Sequence edits in a minibinder against Neorickettsia HU

The target is the DNA-binding protein HU from Neorickettsia.

Target sequence: MKNVDLINVVAEGASISKGHAKRAINALYEYIYESLKRRKSIRIPKIGTLSVVKKKATTYCDPKTKQMVRQAETERVKFTISSVVKGDLRSGS

Starting binder sequence: SSSSSIIIIAITVMRIIVEVVVEIQKELIKEALKQVEDPEEPKELPKELEKEIEKDLAELEEDFEELERLFKRKL

Folding the sequences together gives this model.
Amino acid sequence: MKNVDLINVVAEGASISKGHAKRAINALYEYIYESLKRRKSIRIPKIGTLSVVKKKATTYCDPKTKQMVRQAETERVKFTISSVVKGDLRSGS
Amino acid sequence: SSSSSIIIIAITVMRIIVEVVVEIQKELIKEALKQVEDPEEPKELPKELEKEIEKDLAELEEDFEELERLFKRKL
């Protein structure tokens, strides 16, 4: 679903202008983006939690080339779904 | 305060999360590449890492598709 469709859905659902919907969407995007950039954990009610975790640098032998390859330390966004919503999915008949 | 408003908010937040995660993962990869100071360190390291990250993003998108279907069914 394209970004324009999302703006229309929010504007219709919240009974607000498309301009207000766009600004609200952008504000939420920036909040999440800036929080994750600073490695802050974000709890989103009824959905889950976002955080940034680290994967340590490692060295392994590439089975295809038989050469040692160093995998650099990286950071990943981790999402943990809400236990309440997870329960609804399991029983969601 | 209706069930429709909650569903719209949830779908909106999930869509924003996917877009933010994609952008943040790109920045995290870029930062990892800057940490390679040794010329012998492979610039191809991101390929295997990119695969793992794309797998994690696909799992996230699968979870969100399930959530979206659940929310729409209850609507």

All structures and effects described here come from computation, with outcomes judged by interface scoring and not measured in experiments.

1. The first variant applies I8V/E31W/A32M/E52W to the starting design, the current lead. Binder Ile8 touches target Val9, Ala32 grazes Glu73 and Thr74, Glu31 forms a salt bridge with Arg39, and Glu52 pairs with Lys55 and Arg76. Predicted binding is far weaker. No reliable placement emerges, so the new contacts are unknown, but removing two acids that face basic residues is a plausible cause.

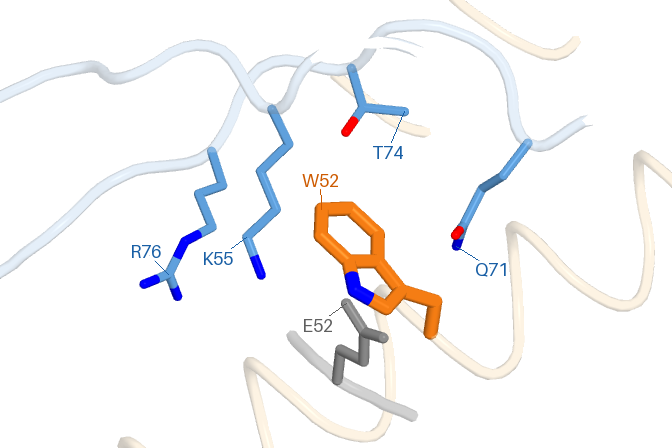
E52W beside target Lys55, Gln71, Thr74 and Arg76, with the old side chain gray, the new one orange and the target's residues blue. Throughout, dashed lines are the polar contacts of just the one model drawn; a bond that most other predictions lack is treated as absent in the text.

2. E19W/I24W/L28N alters the first helix, where binder Glu19 meets target Tyr29, Ile24 lies against Tyr33, Leu36, Lys37 and Val77, and Leu28 contacts Glu75 and Arg76. The ranking is essentially unchanged, and the edits are not kept. Trp19 adds target Asn3 and Trp24 trades Lys37 for Val52 and Glu75, while Asn28 only brushes Glu75. Gains and losses may cancel.

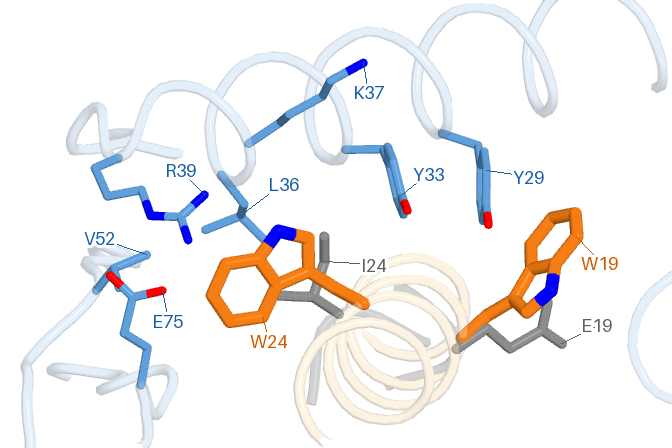
I24W and E19W among target residues including Tyr29, Tyr33, Leu36 and Val52.

3. Next comes E23R/E66L/L70Y. Binder Glu23 rests on target Tyr33; in the second helix, Leu70 touches target Leu89, which Glu66 scarcely reaches. The modelled interaction gets stronger, and this variant becomes the current lead. Arg23 hydrogen-bonds to target Tyr29 and Tyr33, Leu66 covers Ile81 and Leu89, and Tyr70 spans Val85, Asp88 and Leu89. Both the new bonds and fuller burial of a hydrophobic patch may contribute.

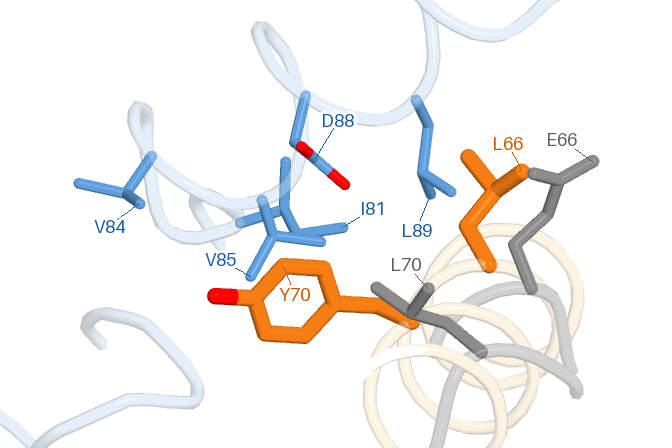
L70Y and E66L near target Ile81, Val85, Asp88 and Leu89, with the old binder superposed on the new pose.

4. In Q25K/L28G/L66M, the replaced binder residues are Gln25, hydrogen-bonded to the target backbone at Glu75 and Val77; Leu28, against Val52 and Glu75; and Leu66, against Ile81 and Leu89. The variant ranks far worse. Met66 keeps its partners, but Lys25 loses the backbone bonds and Gly28 has no lasting contact. Since variant 2 tolerates replacing binder Leu28, the lost bonds are a likely cause, though glycine may also loosen the helix.

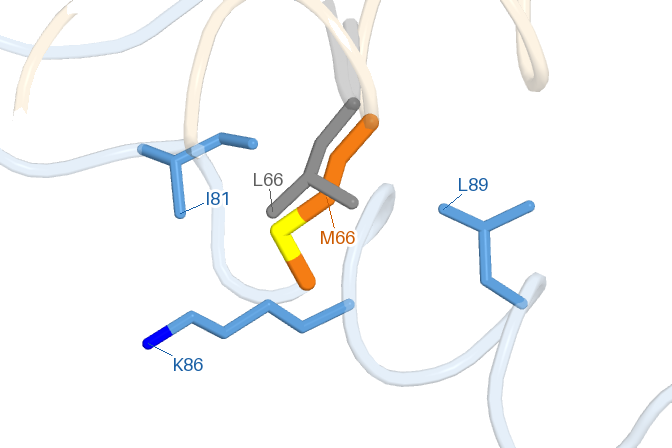
L66M beside target Ile81, Lys86 and Leu89.

5. R15A/L28F/R73P changes binder Arg15, on target Leu6; Leu28, on Val52 and Glu75; and Arg73, at the fringe of Asp88, Leu89 and Gly92. It is predicted to weaken binding. Ala15 retains its contact, Phe28 adds target Arg39, and Pro73 falls out of touch. These contacts explain little, but proline, lacking a backbone amide hydrogen, may fray the second helix.

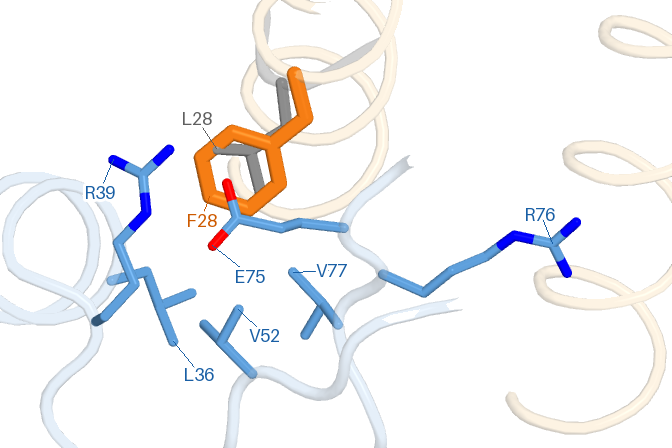
L28F near target residues including Arg39, Val52 and Glu75.

6. E52R/I53G/L67R lies wholly in the second helix. Binder Glu52 pairs with target Lys55 and Arg76, Ile53 leans on Arg76, and Leu67 sits among Ile47, Phe79, Ile81 and Val85. The result is far inferior by the score. The binder shifts, Arg52 faces the like charge of target Lys55, Gly53 loses contact, and Arg67 retains only Phe79 and Ile81. Repulsion and a charge in a hydrophobic site probably both hurt.

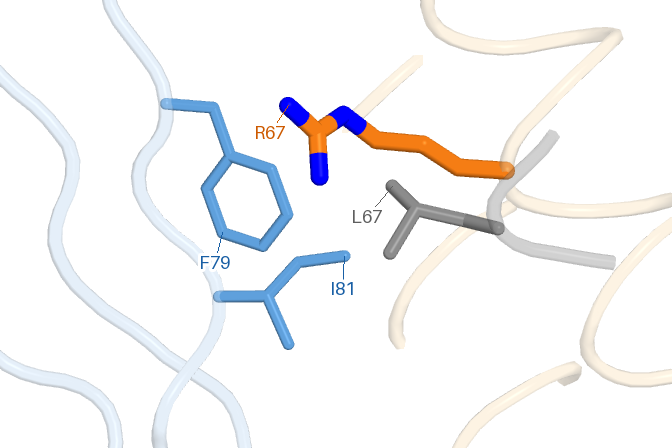
L67R near target Phe79 and Ile81, with the old binder superposed on the new pose.

7. I8T/E31R/Y70M replaces binder Ile8, beside target Val9 and Gly13; Glu31, paired with Arg39; and Tyr70, over Val85, Asp88 and Leu89. Predicted binding is weaker. Thr8 keeps only target Val9, Arg31 finds no stable partner, and Met70 gives up Asp88. The broken salt bridge and reduced coverage could each account for the decline.

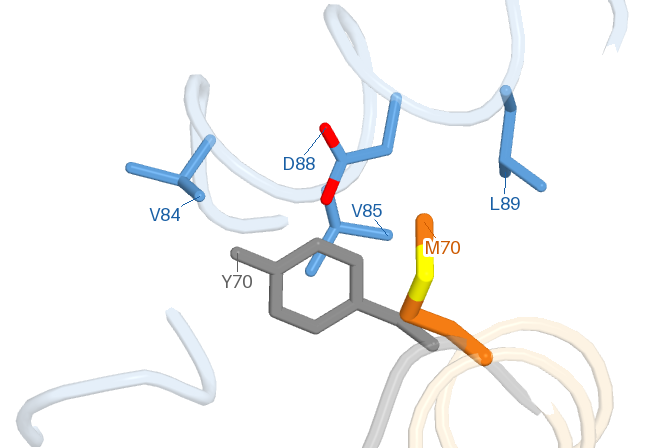
Y70M beside target Val84, Val85, Asp88 and Leu89.

8. The edits are now L49G/E52P/F64G/L67I. Binder Leu49 skims target Gln71 and Arg76, Glu52 bridges Lys55 and Arg76, and Phe64 and Leu67 share the patch around Phe79. The modelled interaction gets much weaker. Gly49, Pro52 and Gly64 make no persistent contacts, while Ile67 loses only target Val85. Besides removing interactions, two glycines and a proline probably destabilize the helix that presents this face.

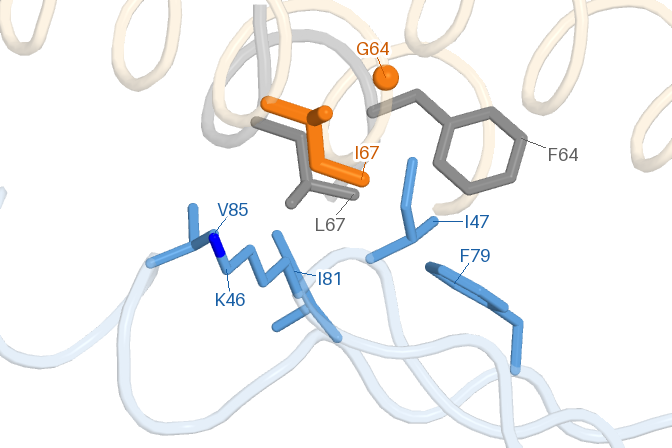
L67I and F64G near target Lys46, Ile47, Phe79, Ile81 and Val85.

9. K51Q/E52D/D56Q involves binder Lys51, which has no regular target partner; Glu52, paired with target Lys55 and Arg76; and Asp56, also paired with Arg76. This variant ranks worse. The shorter Asp52 bridges only to target Lys55, and neutral Gln56 bonds to the Val77 backbone. Target Arg76 thus loses both acidic partners, a loss the new hydrogen bond apparently cannot offset.

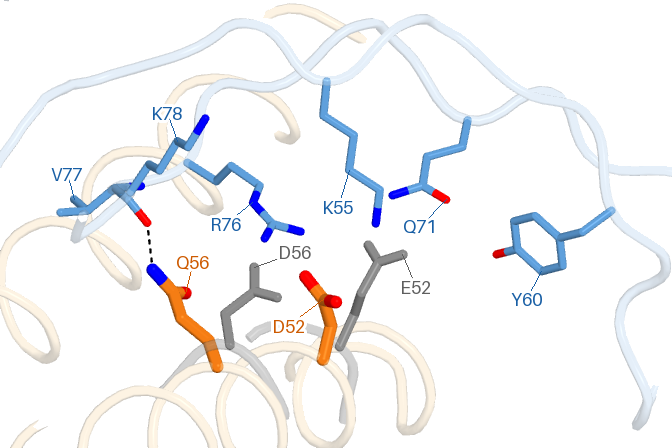
E52D and D56Q among target residues including Lys55, Arg76 and Val77.

10. In E27W/L49S/Y70L, the outgoing binder Glu27 hydrogen-bonds to target Tyr33, Leu49 lightly meets Gln71 and Arg76, and Tyr70 covers Val85, Asp88 and Leu89. By the score, the variant is inferior. Trp27 rests on target Lys37 instead, Ser49 loses touch, and Leu70 reaches only Leu89. Binder Arg23 also loses its bond to Tyr33, so both polar bonding and packing seem to suffer.

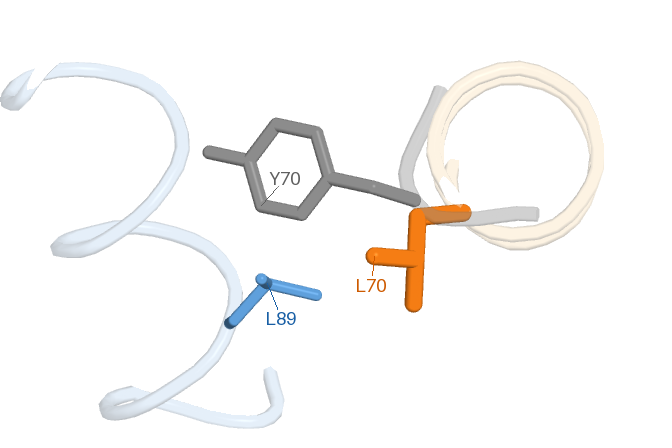
Y70L beside target Leu89, with the old binder superposed on the new pose.

11. T12V/I24V/L45F/E48K spans both helices and the connecting loop. Binder Thr12 contacts target Leu6 and Val10, Ile24 meets Tyr33, Leu36 and Lys37, Leu45 has no settled partner, and Glu48 grazes Tyr60. Predicted binding is stronger, making this the current lead. Val12 adds target Val9, Val24 exchanges Lys37 for Val77, and Lys48 lies against Tyr60; Phe45 makes no steady contact. Target Lys37 now pairs with binder Glu27 and Glu31. Those bridges and the removal of a hydroxyl from nonpolar surroundings may both help.

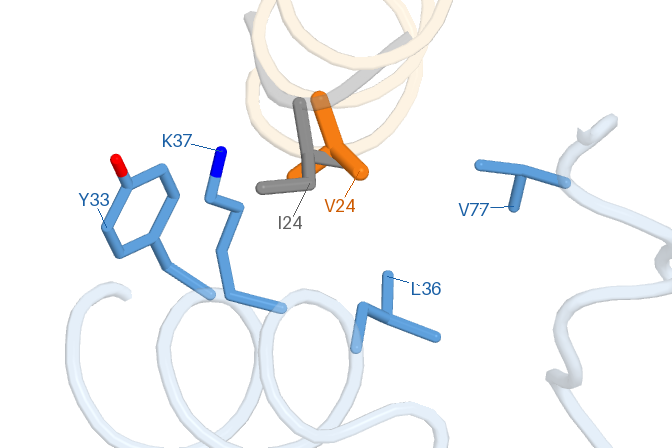
I24V beside target Tyr33, Leu36, Lys37 and Val77.

12. S5K/I8A/E44L edits binder Ser5, just within reach of target Gly13; Ile8, on Val9; and loop residue Glu44, without a consistent contact. The variant ranks better and takes over as the current lead. Lys5 meets target Gly13, Ala8 only brushes Val9, and Leu44 rests on Ala72. Binder Pro42 also gains target Arg70 and Ala72, suggesting a better-seated loop, although no single edit can be credited.

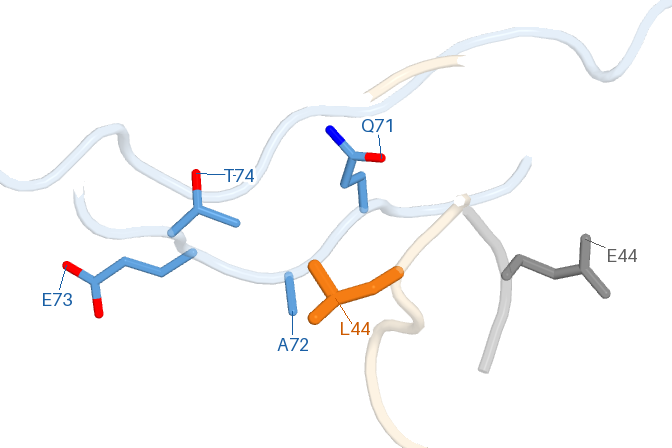
E44L near target Gln71, Ala72, Glu73 and Thr74, with the old binder superposed on the new pose.

13. I16V/L44E/L67I affects binder Ile16, among target Ile25, Leu28 and Tyr29; Leu44, on Ala72; and Leu67, among Ile47, Phe79, Ile81 and Val85. Predicted binding stays about level, and the current lead stands. Val16 loses target Ile25, Glu44 releases Ala72, and Ile67 keeps the same neighbours. Similar aliphatic side chains seem acceptable at 16 and 67, and Leu44 appears dispensable in this combination.

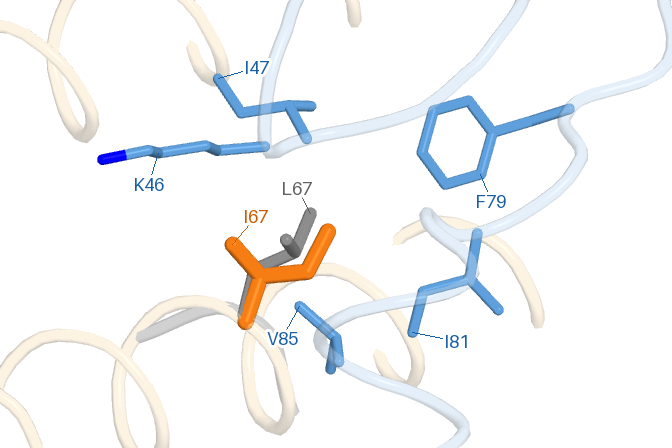
L67I beside target Lys46, Ile47, Phe79, Ile81 and Val85.

14. Before A8L/I9V/L67F, binder Ala8 skims target Val9, Ile9 touches Gly13, and Leu67 occupies its site around Phe79. The edits are predicted to weaken binding greatly. Leu8 remains marginal, Val9 loses its contact, and Phe67 keeps only target Ile47 and Ile81. Binder Phe64 also parts from Phe79, suggesting that a rigid ring at 67 disturbs the surrounding packing.

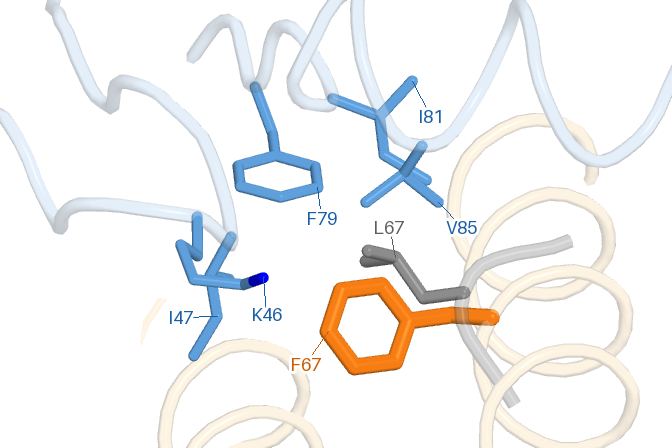
L67F beside target Lys46, Ile47, Phe79, Ile81 and Val85.

15. I9V/Q25H/L44R replaces binder Ile9, on target Gly13; Gln25, bonded to the Glu75 and Val77 backbone; and Leu44, on Ala72. The modelled interaction gets weaker. Arg44 gains a salt bridge with target Asp62, but binder Val9 makes only glancing contacts and His25 bonds to Val77 alone. Histidine may imperfectly mimic the glutamine amide, whose donor and acceptor suit the edge of a strand.

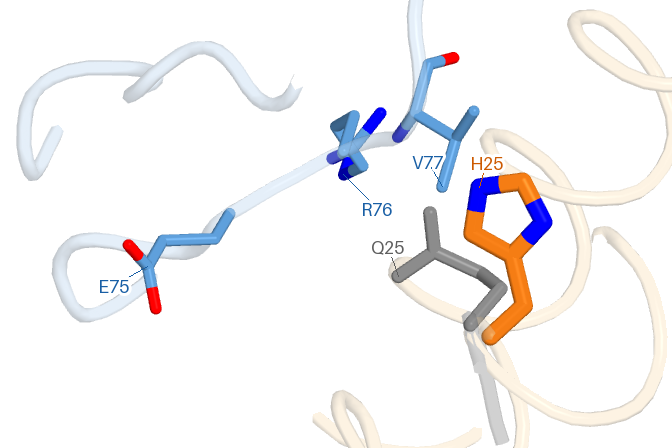
Q25H beside target Glu75, Arg76 and Val77.

16. With R23E/Q25I/K48M/I53Q, the binder residues replaced are Arg23, hydrogen-bonded to target Tyr29; Gln25, bonded to the strand backbone; Lys48, on Tyr60; and Ile53, on Arg76. The combination ranks worse. Glu23 and Ile25 lose those hydrogen bonds, while Met48 moves to target Gln71 and Gln53 bonds to the Glu75 backbone. That new bond may compensate only partly for the losses.

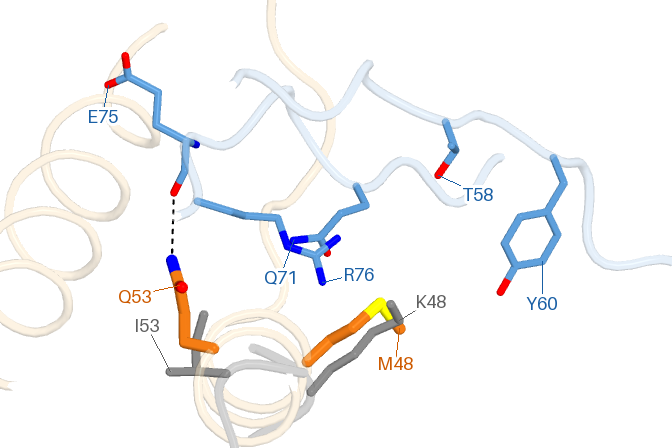
K48M and I53Q near target Thr58, Tyr60, Gln71, Glu75 and Arg76.

17. I11F/L49Q/F71W changes binder Ile11, hardly touching target Met1; Leu49, against Gln71 and Thr74; and Phe71, against Lys46 and Ile47. It proves inferior by the score. Phe11 settles on target Met1, Gln49 hydrogen-bonds to Gln71, and Trp71 keeps only Ile47. Binder Phe45 loses the packing and backbone bond it makes with Gln71 in the current lead, perhaps because Gln49 competes for that residue.

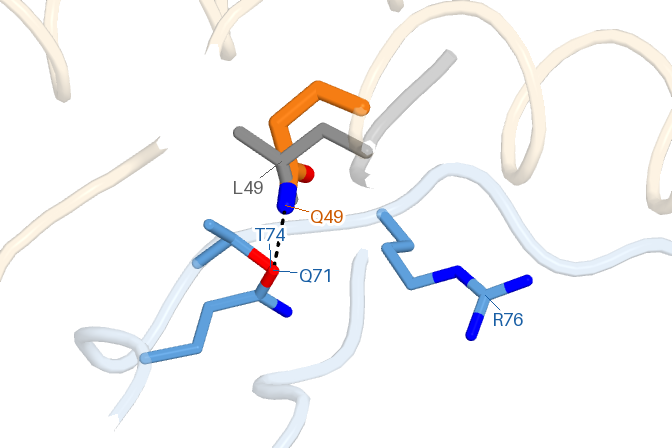
L49Q beside target Gln71, Thr74 and Arg76.

18. E31F/E52W/K74H concerns salt bridges from binder Glu31 to target Lys37 and Arg39, from Glu52 to Lys55 and Arg76, and from Lys74 to Asp88. Predicted binding is weaker. Phe31 has no lasting contact, Trp52 lies against target Lys55 and Gln71, and His74 hydrogen-bonds to Asp88. As variant 1 also suggests, aromatic bulk seems a poor substitute for complementary charge here.

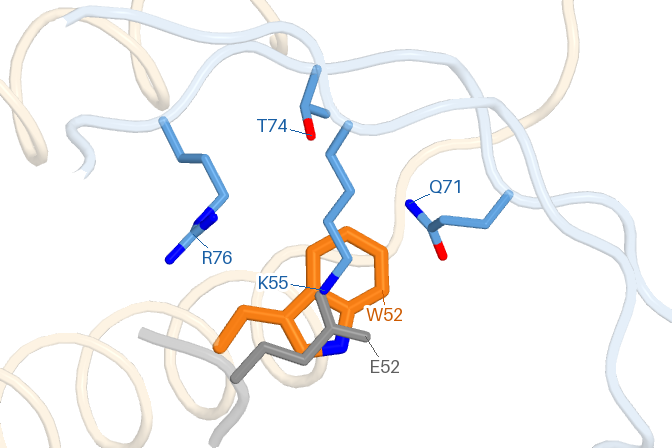
E52W beside target Lys55, Gln71, Thr74 and Arg76.

19. I16T/R23V/F64Y replaces binder Ile16, among target Ile25, Leu28 and Tyr29; Arg23, bonded to Tyr29; and Phe64, on Phe79. The variant ranks far worse. Thr16 loses target Ile25, Val23 touches Tyr33 without a hydrogen bond, and Tyr64 leaves Phe79. Because similarly sized valine is tolerated at 16 in variant 13, threonine's polarity is more suspect than its size, though the other edits may matter as much.

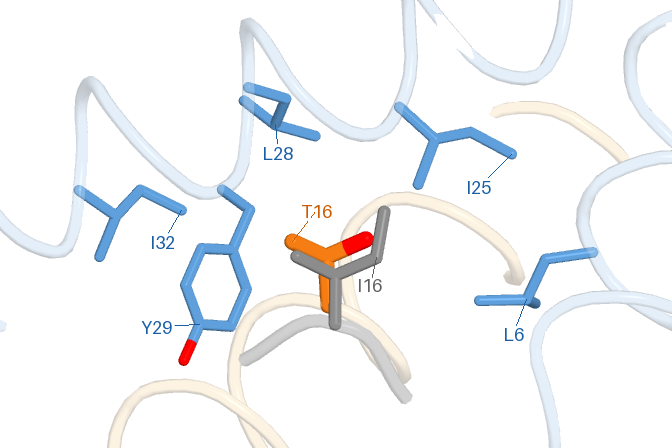
I16T among target Leu6, Ile25, Leu28, Tyr29 and Ile32.

The best design is variant 12, which carries S5K/I8A/T12V/E23R/I24V/E44L/L45F/E48K/E66L/L70Y. It ranks far better than the start, and its interface is predicted with confidence.

Final binder sequence: SSSSKIIAIAIVVMRIIVEVVVRVQKELIKEALKQVEDPEEPKLFPKKLEKEIEKDLAELEEDFELLERYFKRKL

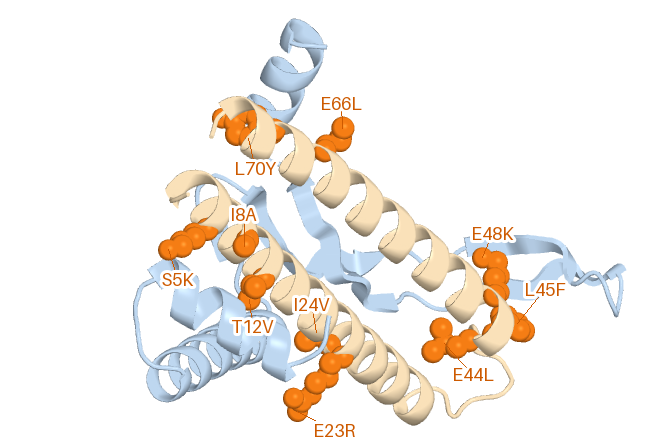
The final complex, with the target pale blue, the binder pale orange and side chains that differ from the start as orange spheres.

The predictions favor hydrophobic surfaces on both helices, although grouped edits leave individual preferences as inferences. Aliphatic binder residues at 12, 13, 16, 17, 20, 21 and 24 cover the target's N-terminal helices and neighbouring strands. On the second helix, Leu60, Phe64, Leu66, Tyr70 and leucine or isoleucine at 67 cover the patch formed by target Ile47, Phe79, Ile81, Val85 and Leu89. Binder residues 42 to 45, with Leu49, lie along the target stretch from Val69 to Thr74.

Around these surfaces, the predictions favor matched polar groups: binder Gln25 for the target backbone at Glu75 and Val77, Arg23 and Glu27 for Tyr29 and Tyr33, Glu31 for Lys37 and Arg39, and Glu52 and Asp56 for the basic site at Lys55 and Arg76. They disfavor removing or reversing those acids, adding hydroxyls at 16 or 64, placing a charge or ring at 67, and introducing glycine or proline into the helices.